The most distinctive residue of this site is the histidine that ends the target chain, held by three consecutive framework residues of the starting nanobody. The target is a DUF4160 domain-containing protein from Pseudomonadota, or possibly one domain of it. Every structure and binding outcome here is computed, and none is measured.

Target sequence: MPTLLKIKGYRFYFHSNELGEPPHVHVDKDGRSAKFWLESVTVARNHHLTSLELREIGRIISSHRIDFIGRWHEHFDSH

Starting nanobody: EVQLVESGGGLVQAGGSLRLSCVASGIDMSRLYMAWYRQPPGNERDWVATILGDATVYADSVKGRFTVSRDNAKNTLYLQMNSLEPEDTATYYCWDFRRRIWGQGTLVTVSS

Structure prediction before any mutation:
């Protein structure tokens, strides 16, 4: 599970990829977590992160979106 | 109906160049989200490059040698491949993320 970025107490990482899912990133903070789709920077799943935190996470992902997409492909689509 | 058709593959000597085309019938080129993949003989498909809107990102193995571009008037995505090496030998495919379709592929053979 590679960690992509740690910032402001958030940890961004890849989890196991299920076949056919679009590029996405997981984020956690203090036992709370979410999953974001990277193409649209939208929440796929939220476990107890606040609306303010999700908006902040979305801004962080947006500034790293292309890098996260590239690293996603290197991790899951390169052999 | 959406179709992806790759072309431009062939035999080239190491150090040479090729330009591949992917004609993307029925794709909205203003909201492009597509990729190039390649499948070396006897191996799995590997990611080469992704284009999302005007942004591009490349696999480390091709950075600086390969460039993705497009011609919206022709509904065509391009892969310019320079400084080709024998390990670039593969069937190259384009992929559309939104519709989840593959092209038929075009074979590139790089000889030493």
């Amino acid at each position: 599970m590679p960690t992509l970025l740690k910032i402001k107490g958030y940890r961004f990482y890849f989890h196991s990829n299920e076949l056919g899912e679009p590029p996405h990133v997981h984020v956690d903070k203090d036992g709370r977590s979410a999953k974001f789709w990277l193409e649209s920077v939208t929440v796929a799943r939220n476990h107890h992160l606040t609306s303010l935190e999700l908006r902040e996470i979305g801004r962080i992902i947006s500034s790293h979106r292309i890098d996260f997409i590239g690293r996603w492909h290197e991790h899951f689509d390169s052999h | 109906e959406v179709q992806l058709v790759e072309s431009g593959g062939g035999l080239v000597q190491a150090g040479g160049s090729l330009r591949l085309s992917c004609v993307a019938s029925g794709i909205d080129m203003s909201r492009l989200y597509m990729a190039w993949y390649r499948q070396p003989p006897g191996n799995e498909r590997d990611w080469v490059a992704t284009i999302l809107g005007d942004a591009t990102v490349y696999a480390d193995s091709v950075k600086g040698r390969f460039t993705v571009s497009r011609d919206n008037a022709k509904n065509t995505l391009y892969l310019q491949m320079n400084s080709l090496e024998p390990e670039d030998t593969a069937t190259y495919y384009c992929w559309d993320f939104r519709r989840r379709i593959w092209g038929q592929g075009t074979l590139v053979t790089v000889s030493s």

Numbering runs sequentially along each chain and follows no antibody scheme. The site combines a target helix, spanning Arg65 to Glu74, with loop residues Gly20 to Pro23, Glu39 and Asp77 to His79. Each design is compared with the current lead, which at first is the starting nanobody.

## Design 1: p.Tyr33Phe

This CDR1 variant is predicted to bind better than the starting nanobody. Tyr33 rests against target Glu39. Phenylalanine keeps that contact and adds target Pro23, which binder Phe97 now reaches too. Removing the hydroxyl probably lets the ring settle against the nonpolar proline. This design becomes the current lead.

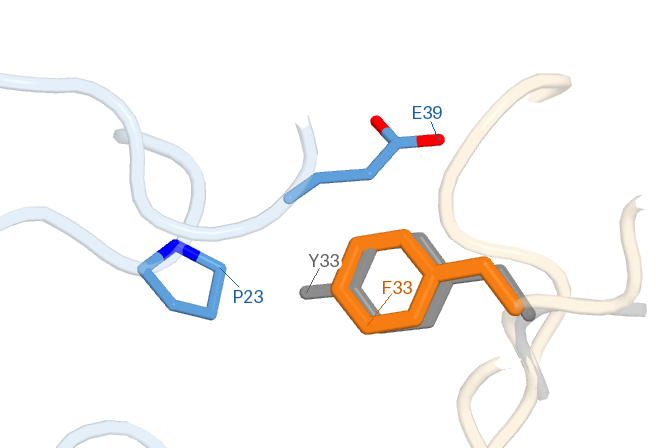
Close-up of p.Tyr33Phe with target Pro23 and Glu39, showing the old side chain in gray, the new one in orange and target residues in blue. Here and below, any dashes link polar atoms that lie close in one sampled model; the text goes by what most predictions agree on, which may be fewer bonds.

## Design 2: p.Arg100Trp

The variant's predicted affinity stays about level with the current lead. In CDR3, Arg100 hydrogen-bonds to the backbone of target Gly20, whereas tryptophan lies along Gly20, Glu21 and Pro22. The added packing may just repay the lost bond. Arg100 stays.

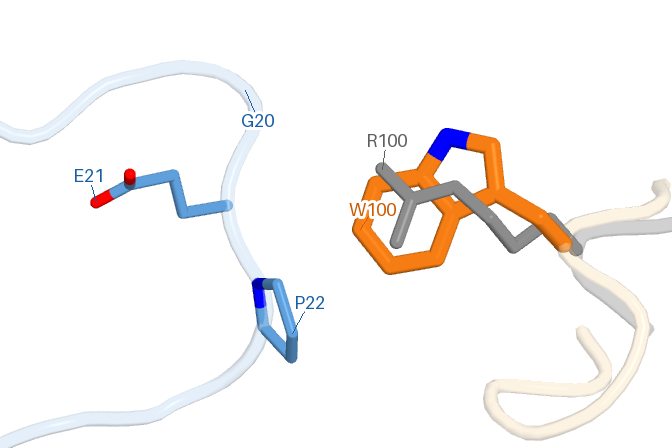
p.Arg100Trp beside target Gly20, Glu21 and Pro22.

## Design 3: p.Val57Tyr

Predicted affinity goes down sharply. Val57, in CDR2, fits against Ile66 and Gly70 of the target helix, and the variant cannot be placed reliably. Glycine allows a close approach, which probably leaves too little room for a tyrosine ring. Val57 stays.

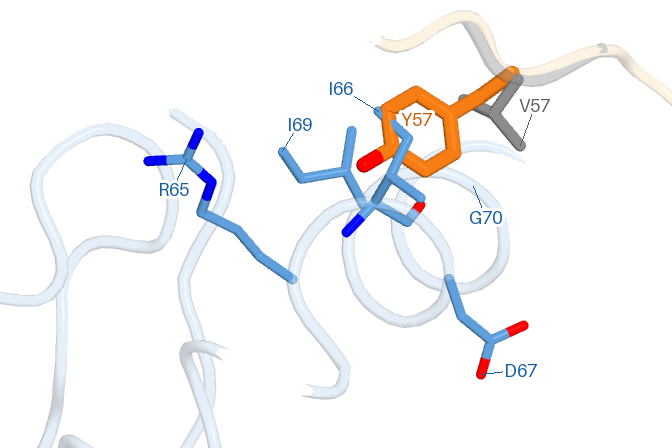
p.Val57Tyr laid onto the earlier pose, with target Arg65, Ile66, Asp67, Ile69 and Gly70.

## Design 4: p.Arg31Thr

Introducing this mutation is expected to leave binding essentially intact. Neither arginine nor threonine makes a lasting target contact from this CDR1 position, which plausibly explains why size and charge matter little. The mutation is not kept.

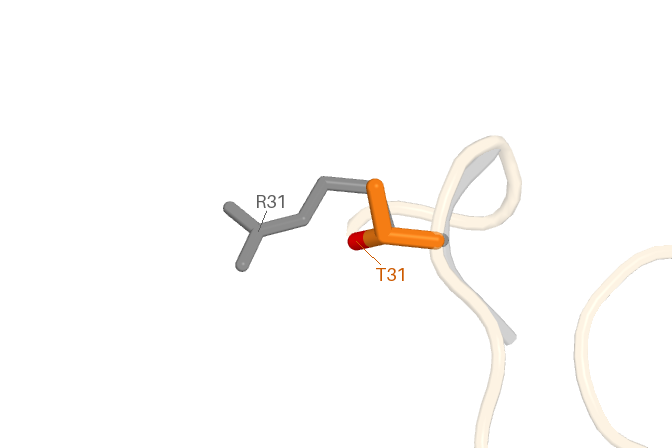
p.Arg31Thr, with no target residue near enough to draw.

## Design 5: p.Leu32Ala and p.Arg100Trp

Against the current lead, this pair is predicted to improve binding. Binder position 32, in CDR1, has no stable target contact before or after. Trp100 trades the backbone hydrogen bond for packing against target Gly20 and Pro22, and binder Phe33 gains target Ile69.

Tryptophan alone makes little difference in design 2, so Ala32 appears to contribute, by itself or together with Trp100. Perhaps a smaller neighbor lets Phe33 shift toward the helix. Both mutations are carried forward.

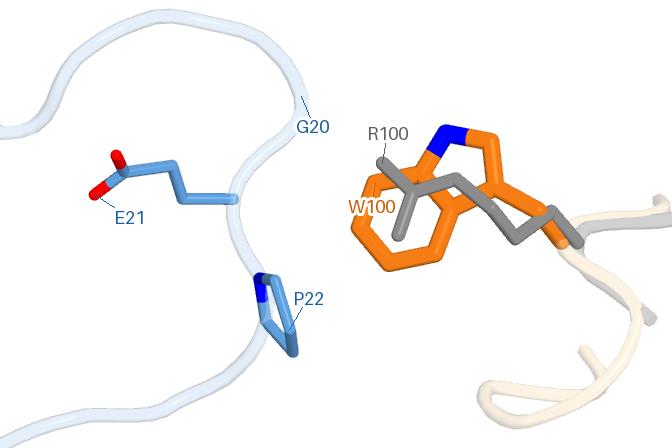
p.Arg100Trp with target Gly20, Glu21 and Pro22.

## Design 6: p.Phe97Glu

The variant's modelled affinity rises above the current lead. Phe97, in CDR3, touches target Pro23 and His73, while glutamate hydrogen-bonds to His73. Elsewhere, binder Arg45 gains a backbone hydrogen bond to target His79, binder Phe33 loses Pro23, and binder Thr50 loses its bond to His73.

A carboxylate is a good acceptor for a histidine ring NH, and that pairing may outweigh the losses. Glu97 joins the current lead.

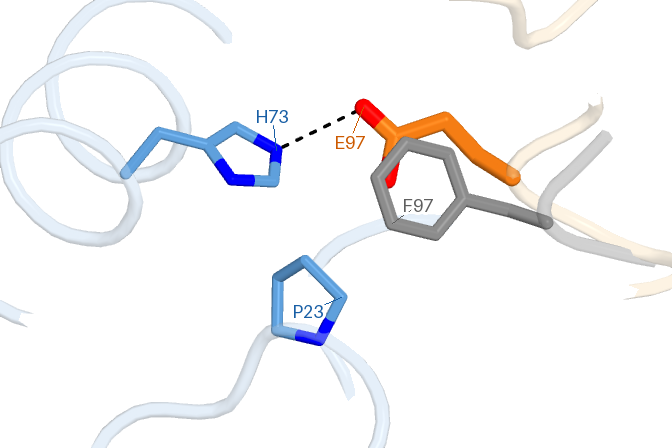
p.Phe97Glu beside target Pro23 and His73.

## Design 7: p.Phe33Leu

Predicted affinity drops steeply. Binder Phe33 touches target Glu39 and Ile69, but leucine keeps only Glu39. At target His79, binder Asp46 gains packing while binder Arg45 loses its backbone bond. Hydrophobicity alone seems insufficient at position 33, where the ring's reach and flatness may matter. Phe33 stays.

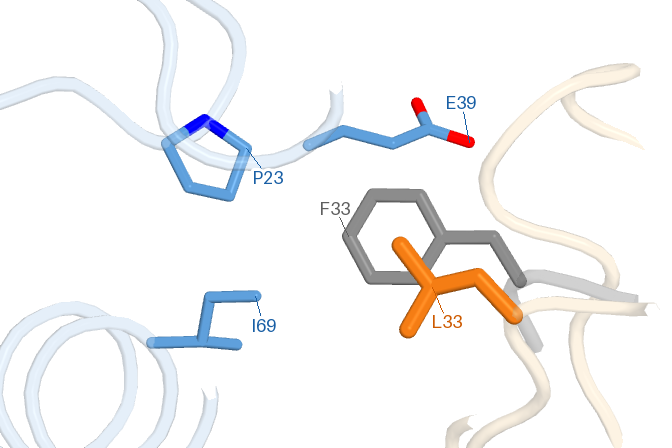
p.Phe33Leu with target Pro23, Glu39 and Ile69.

## Design 8: p.Phe33Tyr and p.Thr56Ile

Introducing these mutations is predicted to weaken binding greatly. In the current lead, Phe33 meets target Glu39 and Ile69, and Thr56 of CDR2 only grazes target Ile66. The variant has no dependable pose. Design 1 suggests that the hydroxyl is unfavorable, but the loss cannot be divided between the two mutations. Neither is kept.

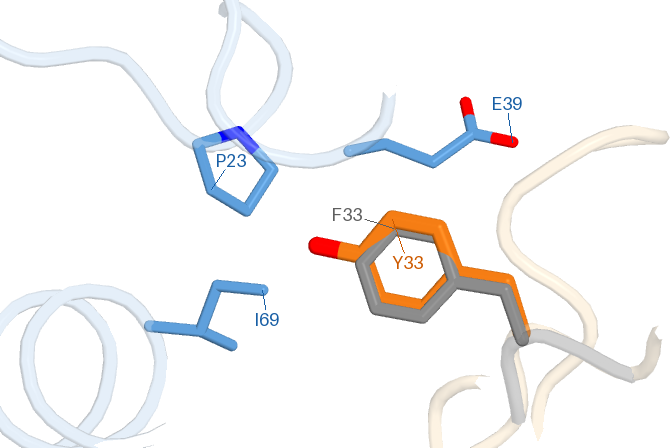
p.Phe33Tyr laid onto the earlier pose, with target Pro23, Glu39 and Ile69.

## Design 9: p.Phe33Asn and p.Arg98Lys

Compared with the current lead, predicted binding is far worse. Arg98, in CDR3, lies against target Glu39 and forms a salt bridge with it, while binder Phe33 touches the same glutamate. Asparagine removes the ring, and lysine keeps the charge without arginine's flat guanidinium group. Either could be costly, and no trustworthy pose emerges to tell them apart. Both are dropped.

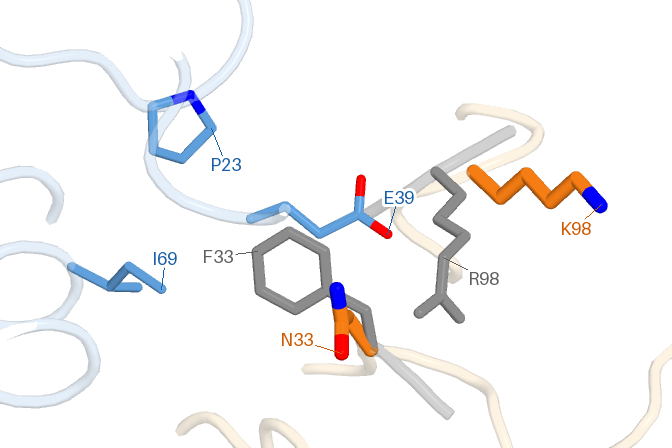
p.Phe33Asn and p.Arg98Lys overlaid on the earlier pose, with target Pro23, Glu39 and Ile69.

## Design 10: p.Leu52His

The variant's computed affinity sinks far below the current lead. Leu52, in CDR2, nestles against target Glu39 and Arg65, and the variant's placement is uncertain. Charged residues also have hydrocarbon stems, which probably suit leucine better than a rigid, polar ring. Leu52 stays.

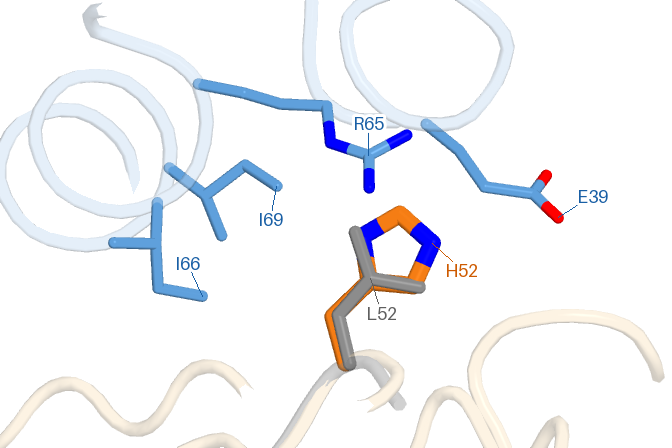
p.Leu52His overlaid on the earlier pose, with target Glu39, Arg65, Ile66 and Ile69.

## Design 11: p.Phe33Glu and p.Glu97Lys

Predicted affinity goes down heavily. With no reliable pose, we must reason from the old contacts. Binder Glu33 would replace aromatic packing with a negative charge beside target Glu39, and a charged Lys97 could not accept a hydrogen bond from target His73. Neither effect is isolated, and the pair is discarded.

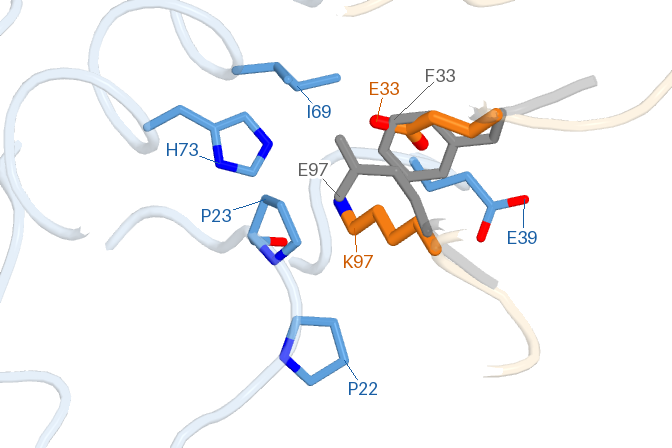
p.Phe33Glu and p.Glu97Lys laid onto the earlier pose, with target Pro22, Pro23, Glu39, Ile69 and His73.

## Design 12: p.Ala55Val

Introducing valine is expected to lower binding substantially. Both alanine and valine touch target Ile66 from this CDR2 position, so the contacts do not explain the loss. A branched side chain might crowd the helix or strain the binder's loop. Ala55 stays.

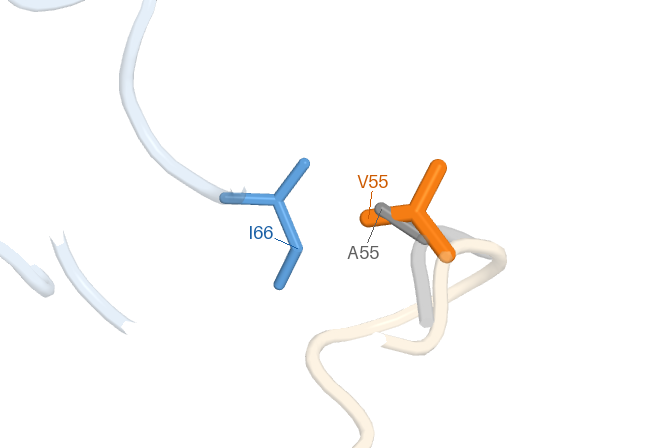
p.Ala55Val beside target Ile66.

## Design 13: p.Glu97His

This variant is predicted to bind worse than the current lead. Histidine leans on target Pro23 and gives up glutamate's hydrogen bond to target His73. The surrounding changes of design 6 reverse: binder Phe33 regains Pro23, binder Thr50 bonds to His73 again, and binder Arg45 loses its bond to target His79. This suggests that position 97 gains more from bonding to His73 than from covering Pro23. Glu97 stays.

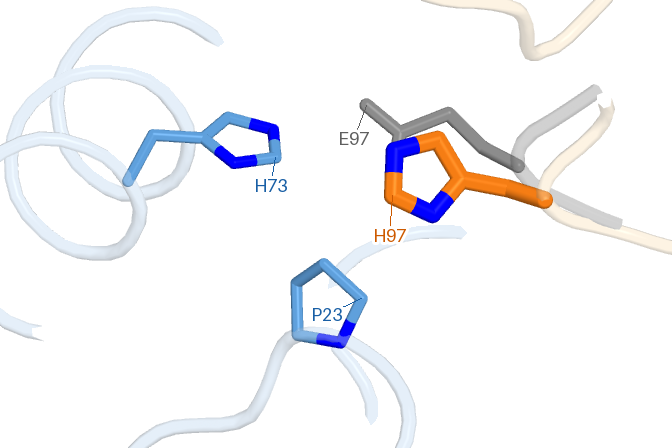
p.Glu97His with target Pro23 and His73.

## Design 14: p.Ala55Ile

The variant's predicted affinity falls far below the current lead. Binder Ala55 sits against target Ile66, and the isoleucine variant finds no convincing pose. Taken with valine, this points to poor tolerance of larger, beta-branched side chains here. Alanine is retained.

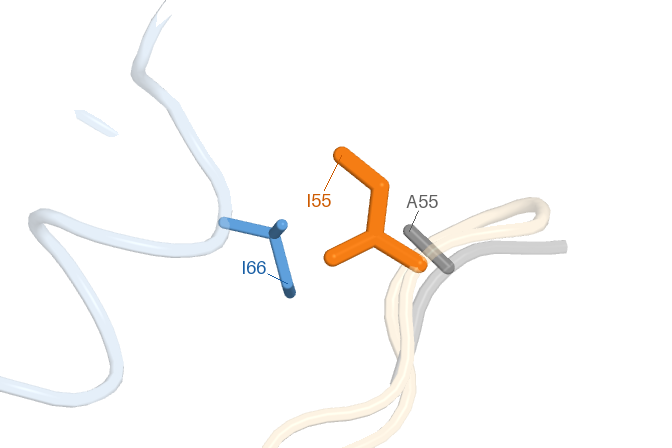
p.Ala55Ile overlaid on the earlier pose, with target Ile66.

## Design 15: p.Thr50Glu

Computed affinity drops sharply. Thr50, in CDR2, only brushes target Ile69 and His73, and the variant cannot be positioned with confidence. Light contact need not mean spare room: a longer, charged side chain may be crowded or buried against the helix. Thr50 stays.

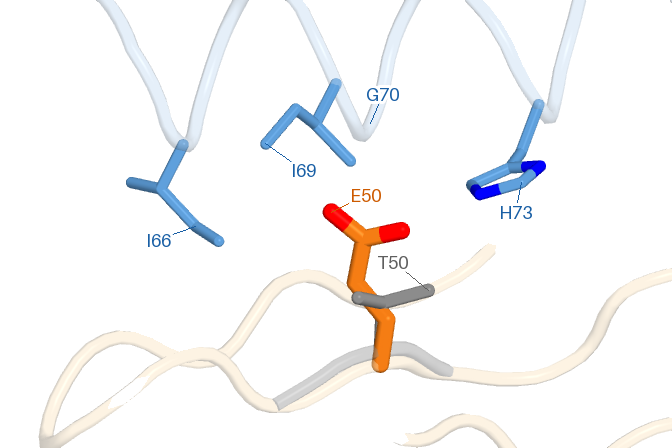
p.Thr50Glu laid onto the earlier pose, with target Ile66, Ile69, Gly70 and His73.

## Design 16: p.Ala59Ile

Introducing isoleucine is predicted to leave binding about the same. Ala59, in CDR2, skims target Glu74, and isoleucine also lightly reaches Ser78. Binder Arg45 and Asp60 lose their backbone hydrogen bonds to target His79 and Glu74, respectively, so neither bond seems decisive. The mutation is not kept.

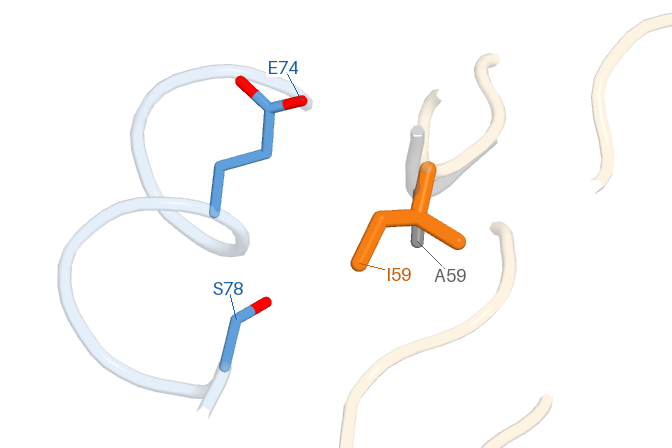
p.Ala59Ile beside target Glu74 and Ser78.

## The best design

Design 6 is the best overall, carrying p.Leu32Ala, p.Tyr33Phe, p.Phe97Glu and p.Arg100Trp. Its predicted binding is far better than that of the starting nanobody, and its interface is modelled with confidence.

Final nanobody: EVQLVESGGGLVQAGGSLRLSCVASGIDMSRAFMAWYRQPPGNERDWVATILGDATVYADSVKGRFTVSRDNAKNTLYLQMNSLEPEDTATYYCWDERRWIWGQGTLVTVSS

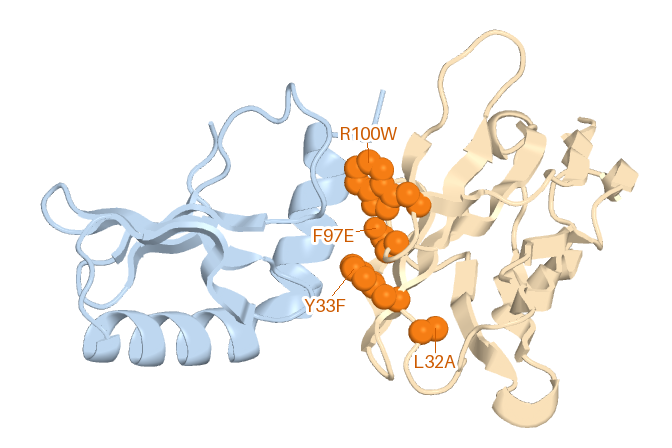
The whole final complex, with the target in pale blue, the binder in pale orange and side chains that differ from the start as orange spheres.

## What this target wants

The predictions favor phenylalanine at binder position 33, against target Glu39 and Ile69, and glutamate at 97, hydrogen-bonded to target His73. Binder Leu52 supplies nonpolar packing on target Glu39 and Arg65, and binder Arg98 supplies a salt bridge to Glu39, though it is never mutated alone. Binder Trp100 covers target Gly20 to Pro22 and is favored when paired with Ala32.

The framework carries much of the remaining interface, and its preferences are untested. Binder Trp47 lies across target Gly70, His73, Glu74 and Asp77, while binder Tyr37 hydrogen-bonds to His73 and Asp77. Binder Glu44, Arg45 and Asp46 hold the target's terminal His79.

Facing the helix, the predictions favor the binder's compact Thr50, Ala55 and Val57. They argue against adding bulk at these positions, placing histidine at 52 or 97, and giving up the phenyl ring at 33.